A nanobody against a TraR/DksA family transcriptional regulator

The surface this nanobody covers on its target, a TraR/DksA family transcriptional regulator, is mostly loop. It takes in the amino terminus, a little of one helix and the stretch that follows it, where acidic and hydrophobic side chains lie close together. Every structure and binding effect described here is a computed prediction, not a measurement.

Target sequence: MSLSNAQQENLKKRLEQMKQQIEEDLRHHNPGKLDAGAGEGDSVTNDVISHDTMAQYLHQHEEWQALQRAQARLAENIADICQECGVLIPFARLEAEPTAERCIACQEKMEAEQQRLHIHTHNSM

Starting nanobody: QLQLVESGGGLVQAGGSMRLSCAASRNIGPYIMGWHRQAPGKQRELVAKIIADRTNYADSVKGRFTISRDNTKNTVYLQMNSLKVEDTAVYYCAASRISSKKEYWGQGTQVTVSS

Predicted complex (target, then binder):
Amino acid sequence: MSLSNAQQENLKKRLEQMKQQIEEDLRHHNPGKLDAGAGEGDSVTNDVISHDTMAQYLHQHEEWQALQRAQARLAENIADICQECGVLIPFARLEAEPTAERCIACQEKMEAEQQRLHIHTHNSM
Amino acid sequence: QLQLVESGGGLVQAGGSMRLSCAASRNIGPYIMGWHRQAPGKQRELVAKIIADRTNYADSVKGRFTISRDNTKNTVYLQMNSLKVEDTAVYYCAASRISSKKEYWGQGTQVTVSS
């Protein structure tokens, strides 16, 4: 069953709001002048990126890409179709996580495989 | 690599019917499947597409053509009824992977509608 027009509009607005929040966070991150802790290290500290700052930047970038993909999927009327198996994703799942692109079964399979690989990589250390 | 093989084309009289098949080499669930056609001297055009149970048709074929899929056989069909001479073309099966937008194309099958 297709998403209703109301459901599509709900997701469209949610995704745009989430995108705008990321844009605000990135503007804050990019200017550097508004960083309260950067005053004394302006010239040197700006060249050195901390682990936490890099991790935050990478997370925001991944979230932005997920939002871009979700917006495209909605525009193409495939937002509720699992990209791995093609079964329908219930609106309740999309309402809770607008960037979802897998049904719960495929999402759980992917997460279990990622955990297995992480454990395997960790054990080889 | 997704491979697509069309079959079912040939010669048919105007007003007749014909069914095209497209066999895929793997699960078609995560693909937007479609039929395109190219008449001599014209650009290739979308005829019909299907994802899950959702279908879209070119205006020129609405009400006459039906696209369907059988996921258990990894096959997509195009049922063509009330054929017109203007439907004469090479028909191509196409797939677009939802996740990557990568496209795959069959070699095409000729449909010739005689008056």

Numbering is sequential along each chain and follows no antibody scheme. All changes are in the binder, whose three binding loops each meet the target at the start. In CDR1, Pro30 rests against target Glu84 and Cys85. In CDR2, Ile51 lies on target Ile78 and Ile81, and Arg54 reaches target Asp80 and its neighbors. In CDR3, Ile98 and Ser99 touch target Gln83, while Arg97 and Lys101 form salt bridges with target Glu84 and Glu76, respectively. Each design is built on and compared with the incumbent, the best design so far.

The first design, p.Arg54Glu, is strongly disfavored by the calculation. Arginine forms a salt bridge with target Asp80, hydrogen-bonds to target Ser2 and the Asn77 backbone, and lies against target Ser2 and Ile81. With glutamate, the binder cannot be placed reliably, plausibly because those bonds are lost and two negative charges would meet.

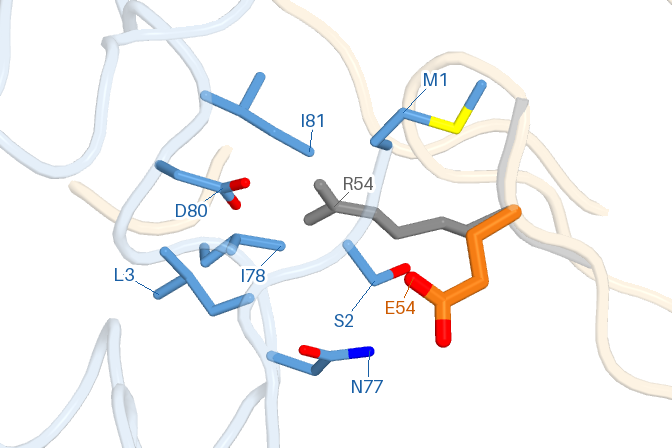
The p.Arg54Glu variant is laid onto the incumbent's pose, with the old side chain gray, the new one orange, and target residues including Ser2, Asn77 and Asp80 blue. Throughout, dashed lines are the polar contacts of just the one model drawn; the description keeps to bonds found in a majority of the models.

Together, p.Gly29Leu and p.Ser96Arg are predicted to be beneficial. In CDR1, Leu29 only grazes target Cys85 and Gly86, as glycine does. In CDR3, Arg96 gains a salt bridge to target Glu76, where serine has no lasting contact. Meanwhile, binder Lys101 loses its bridge to that glutamate, and binder Pro30 loses its packing against target Glu84. Neither change can be credited alone, and both pass into the new incumbent.

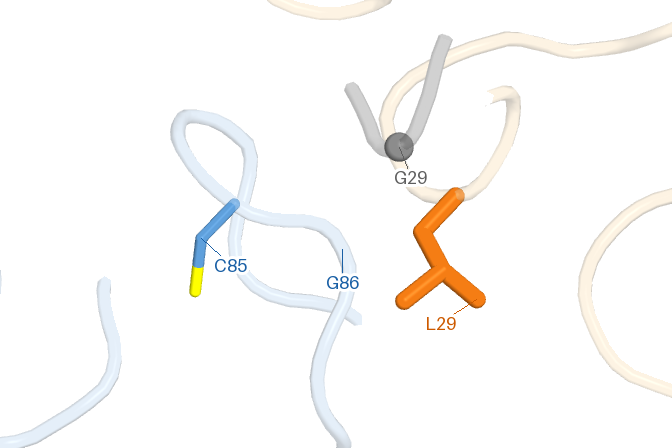
The p.Gly29Leu change is shown beside target Cys85 and Gly86.

With p.Ile51Phe and p.Arg54His, predicted affinity is much lower. The pair alters both the packing against target Ile78 and Ile81 and the polar network around target Asp80, and no dependable pose emerges. The two effects cannot be separated.

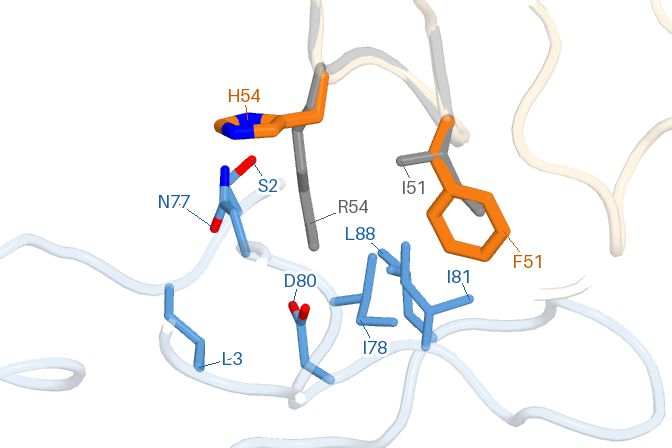
The p.Ile51Phe and p.Arg54His changes are overlaid on the incumbent's pose near target Ile78, Asp80 and Ile81.

Next, p.Arg54Leu is computed to be highly unfavorable. The binder has no clear placement. Leucine could in principle lie against target Ile81, but it cannot supply arginine's hydrogen bonds or salt bridge, which suggests that hydrophobic contact is not enough here.

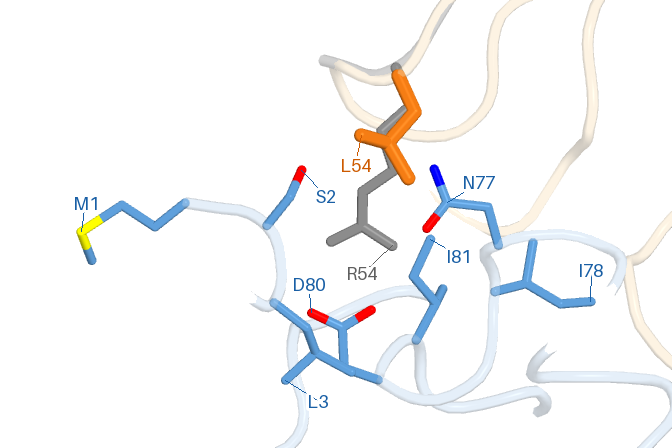
The p.Arg54Leu change is overlaid on the incumbent's pose near target Ser2, Asp80 and Ile81.

The change p.Leu29Thr is expected to reduce affinity. Both side chains only brush target Cys85 and Gly86, so the local contacts do not explain the result. Elsewhere, binder Arg96 loses its bridge to target Glu76, while binder Arg54 gains a hydrogen bond to the target Met1 backbone and binder Ile98 gains contact with target Ile81.

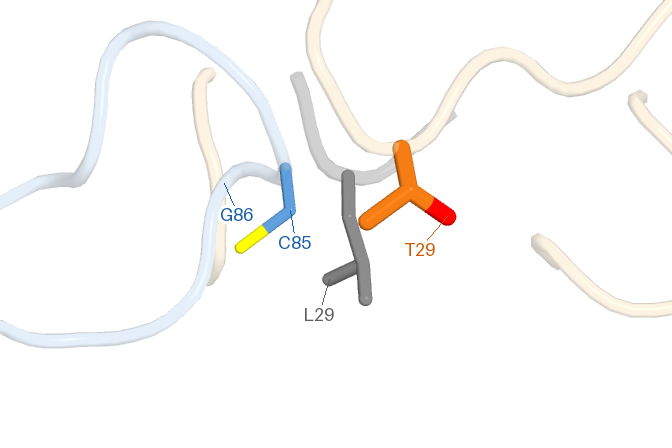
The p.Leu29Thr change appears with target Cys85 and Gly86.

At the same position, p.Leu29Met is favored by the calculation. Where leucine skims the surface, methionine settles against target Gly86 and Val87. Its flexible, unbranched, nonpolar side chain probably reaches a patch that leucine cannot. Met29 joins the incumbent.

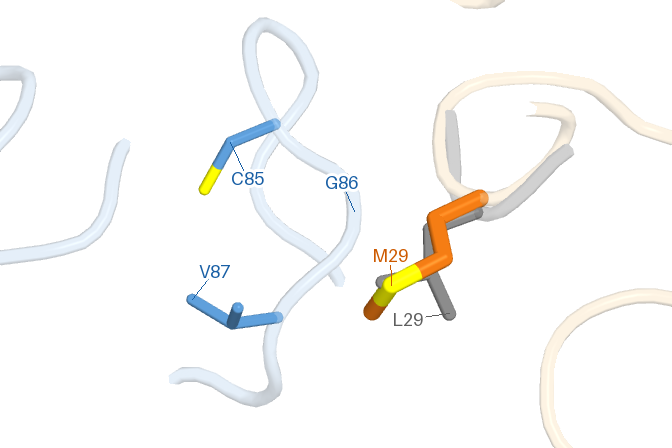
The p.Leu29Met change appears with target Cys85, Gly86 and Val87.

In CDR3, p.Ile98Leu gives higher predicted affinity. Leucine keeps isoleucine's contact with target Gln83 and adds packing against target Ile81. The two residues are isomers, so the likely cause is shape: moving the branch away from the backbone seems to improve the fit. Leu98 is carried forward.

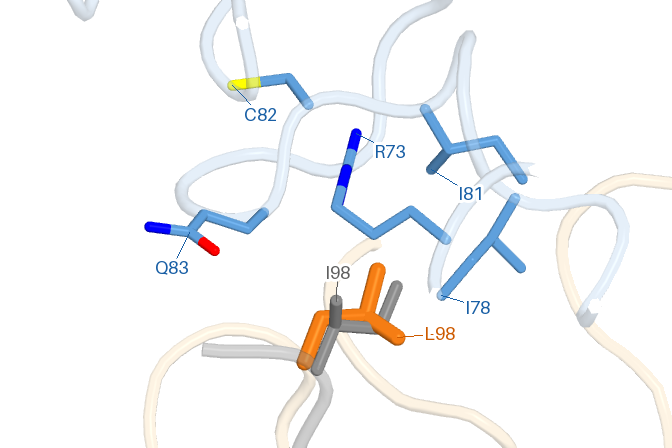
The p.Ile98Leu change is shown among target Ile78, Ile81, Cys82 and Gln83.

The design with p.Arg54Asn is predicted to be strongly deleterious. No reliable pose is found. Asparagine can donate hydrogen bonds, but it is short and uncharged, and presumably cannot link target Ser2, Asn77 and Asp80 as arginine does.

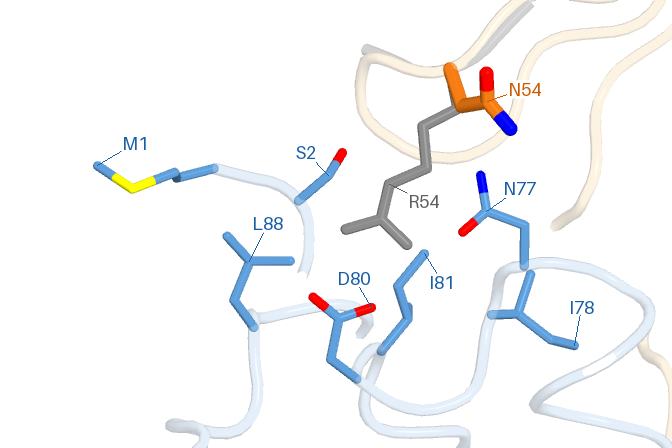
The p.Arg54Asn change is overlaid on the incumbent's pose near target Ser2, Asn77 and Asp80.

In CDR1, p.Ile32Tyr is predicted to be neutral. Isoleucine makes only glancing contact with target Glu76, whereas tyrosine lies against target Ile78. An added contact need not bring a net gain, and the incumbent keeps Ile32.

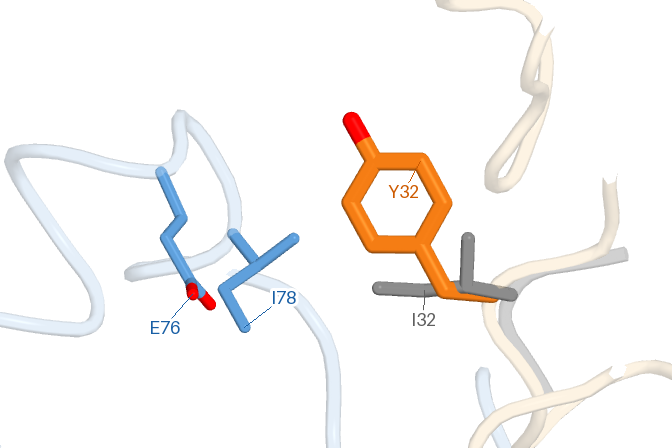
The p.Ile32Tyr change is drawn with target Glu76 and Ile78.

The charge reversal p.Arg96Glu leaves predicted affinity about the same. The salt bridge to target Glu76 disappears, and the new glutamate finds no stable partner. That bridge therefore seems to contribute little, as is common when water competes for charged groups. Arg96 stays.

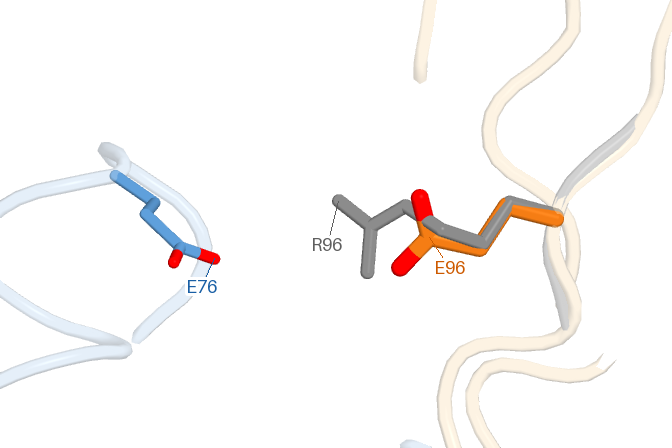
The p.Arg96Glu change is drawn with target Glu76.

The change p.Arg54Met is expected to reduce affinity sharply. The binder cannot be positioned with confidence. Methionine resembles arginine's long stem but lacks its charged tip, so the polar bonds to target Ser2, Asn77 and Asp80 are probably what is missing.

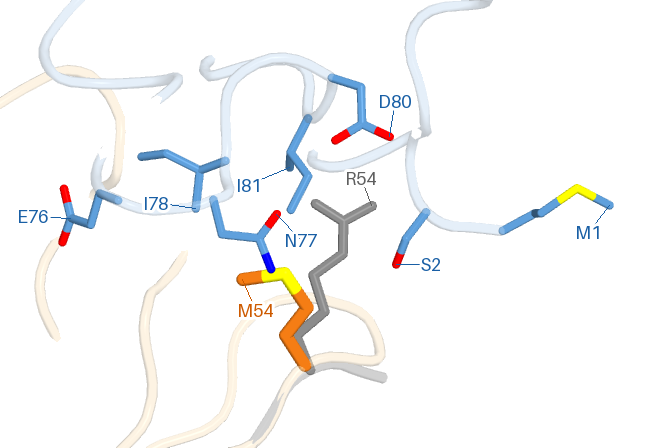
The p.Arg54Met change is overlaid on the incumbent's pose near target Ser2, Asn77, Asp80 and Ile81.

For p.Ile32Pro, predicted affinity is far lower. The faint contact with target Glu76 goes, and binder Met29 no longer rests against target Gly86. Proline restricts the backbone and removes an amide hydrogen, so it may distort CDR1 from a position that itself hardly meets the target.

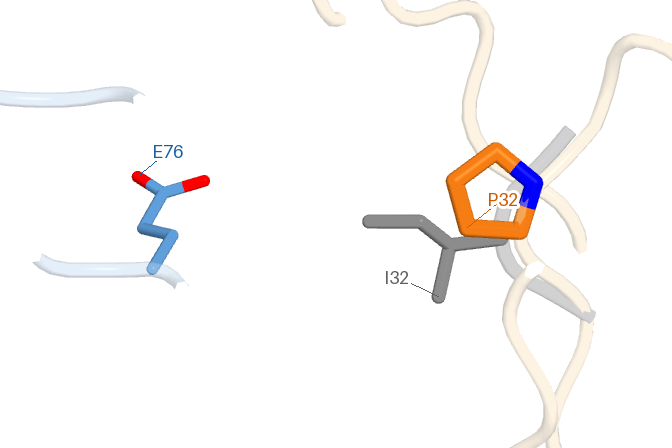
The p.Ile32Pro change is shown near target Glu76.

The design carrying p.Met29Ser is disfavored by the calculation. Methionine's packing against target Gly86 and Val87 gives way to a light touch on target Cys85 and Gly86. Serine is probably too short and polar for this patch.

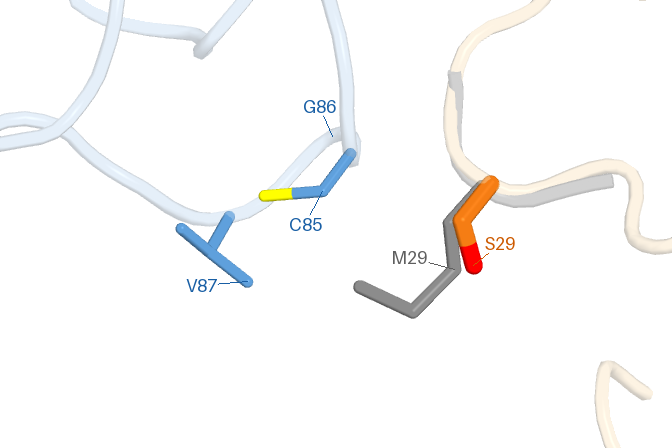
The p.Met29Ser change is shown beside target Cys85, Gly86 and Val87.

At that position again, p.Met29Ile is computed to be very unfavorable. Isoleucine also loses the packing and merely skims target Cys85 and Gly86, so being hydrophobic appears insufficient. Its branch next to the backbone may fit poorly, though the contacts do not explain why the penalty exceeds serine's.

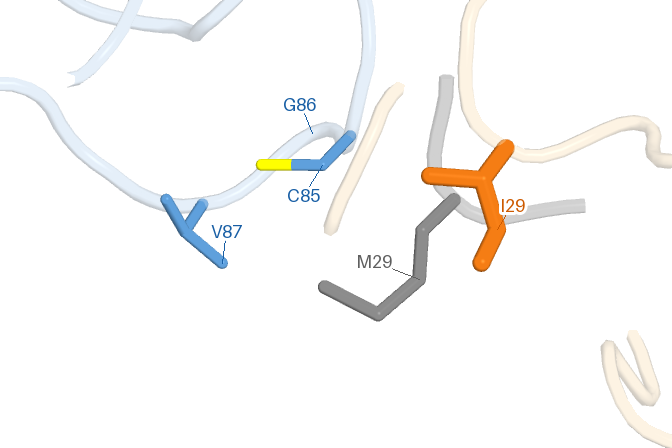
The p.Met29Ile change is shown beside target Cys85, Gly86 and Val87.

One residue along, p.Pro30Asn is predicted to make little difference. Asparagine keeps proline's contact with target Cys85, and it also lies against target Glu84 and hydrogen-bonds to its backbone. Losing proline's rigidity may offset these gains. The incumbent retains Pro30.

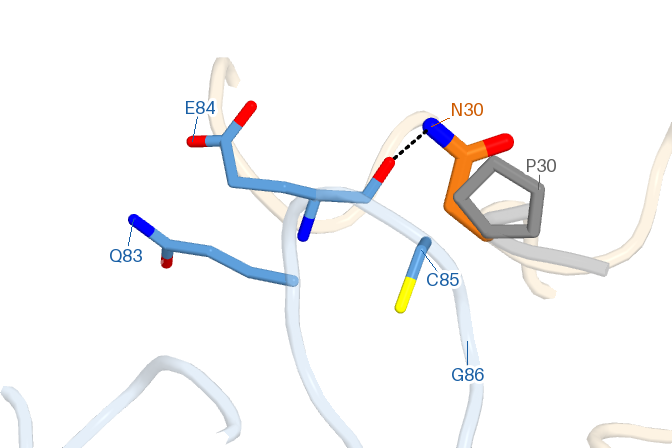
The p.Pro30Asn change appears with target Gln83, Glu84, Cys85 and Gly86.

The combination of p.Arg54Val and p.Leu98Tyr is strongly disfavored by the calculation. Both original residues touch target Ile81, and the variant has no trustworthy pose. Given the earlier designs, losing Arg54 could account for this alone, so tyrosine at binder position 98 cannot be judged.

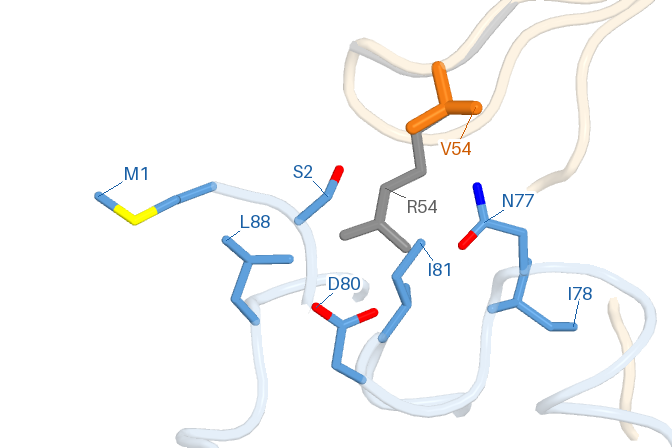
The p.Arg54Val change is overlaid on the incumbent's pose near target Ser2, Asp80 and Ile81.

With p.Arg54Tyr, predicted affinity is much lower. The binder's placement is again uncertain. Tyrosine offers bulk and a hydroxyl group, but these apparently cannot replace arginine's charge pairing with target Asp80 and its surrounding hydrogen bonds.

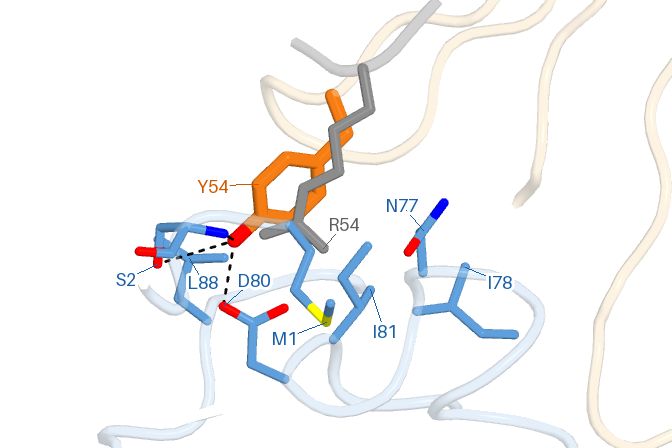
The p.Arg54Tyr change is drawn with target Ser2, Asn77, Asp80 and Ile81.

The change p.Met29Arg is predicted to be deleterious. Arginine reaches target Cys85, Gly86 and Val87 but only grazes them, without methionine's close fit. Length alone seems insufficient, perhaps because a charged tip suits this uncharged patch poorly. Met29 stays.

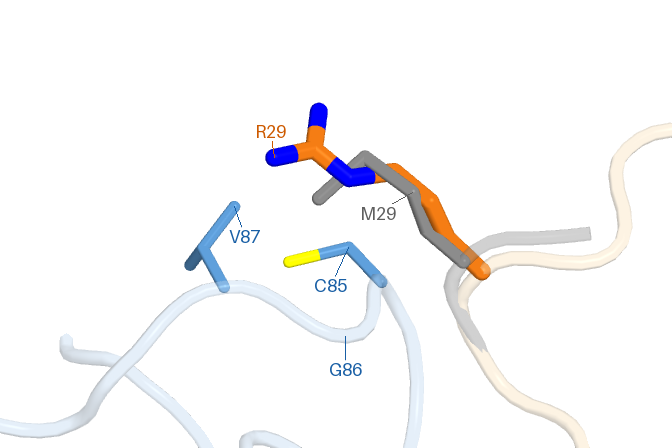
The p.Met29Arg change is drawn with target Cys85, Gly86 and Val87.

The best design overall carries p.Gly29Met, p.Ser96Arg and p.Ile98Leu relative to the start. It is strongly favored over the starting nanobody by the calculation, and its interface is predicted with moderate confidence.

Final nanobody: QLQLVESGGGLVQAGGSMRLSCAASRNIMPYIMGWHRQAPGKQRELVAKIIADRTNYADSVKGRFTISRDNTKNTVYLQMNSLKVEDTAVYYCAARRLSSKKEYWGQGTQVTVSS

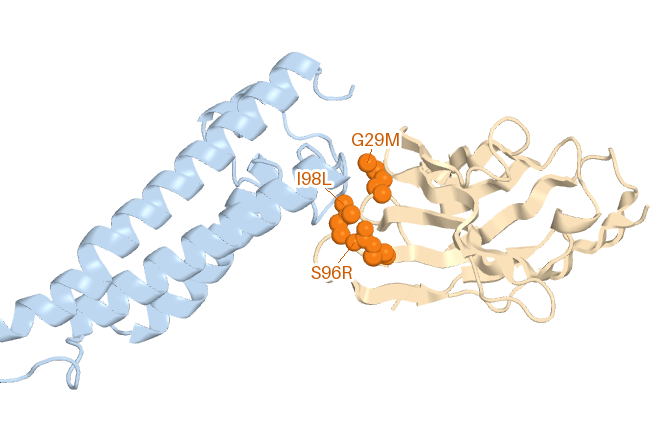
The whole final complex is shown with the target pale blue, the binder pale orange and the side chains that differ from the start as orange spheres.

Against this target, the predictions favor above all an arginine at binder position 54, where one side chain pairs with target Asp80, hydrogen-bonds to target Ser2 and Asn77, and lies against target Ile81. They also favor well-shaped nonpolar residues at two other binder positions: leucine at 98, against target Ile81 and Gln83, and long, unbranched methionine at 29, against target Gly86 and Val87. Binder Pro30, Ile51 and Ser99 complete the packing, although no design isolates the roles of the latter two.

The calculation is largely indifferent to asparagine at binder position 30, tyrosine at 32 and charge reversal at 96, even though each alters contacts. It disfavors every tested design that replaces Arg54, as well as proline at 32 and short, branched or charged substitutes for Met29.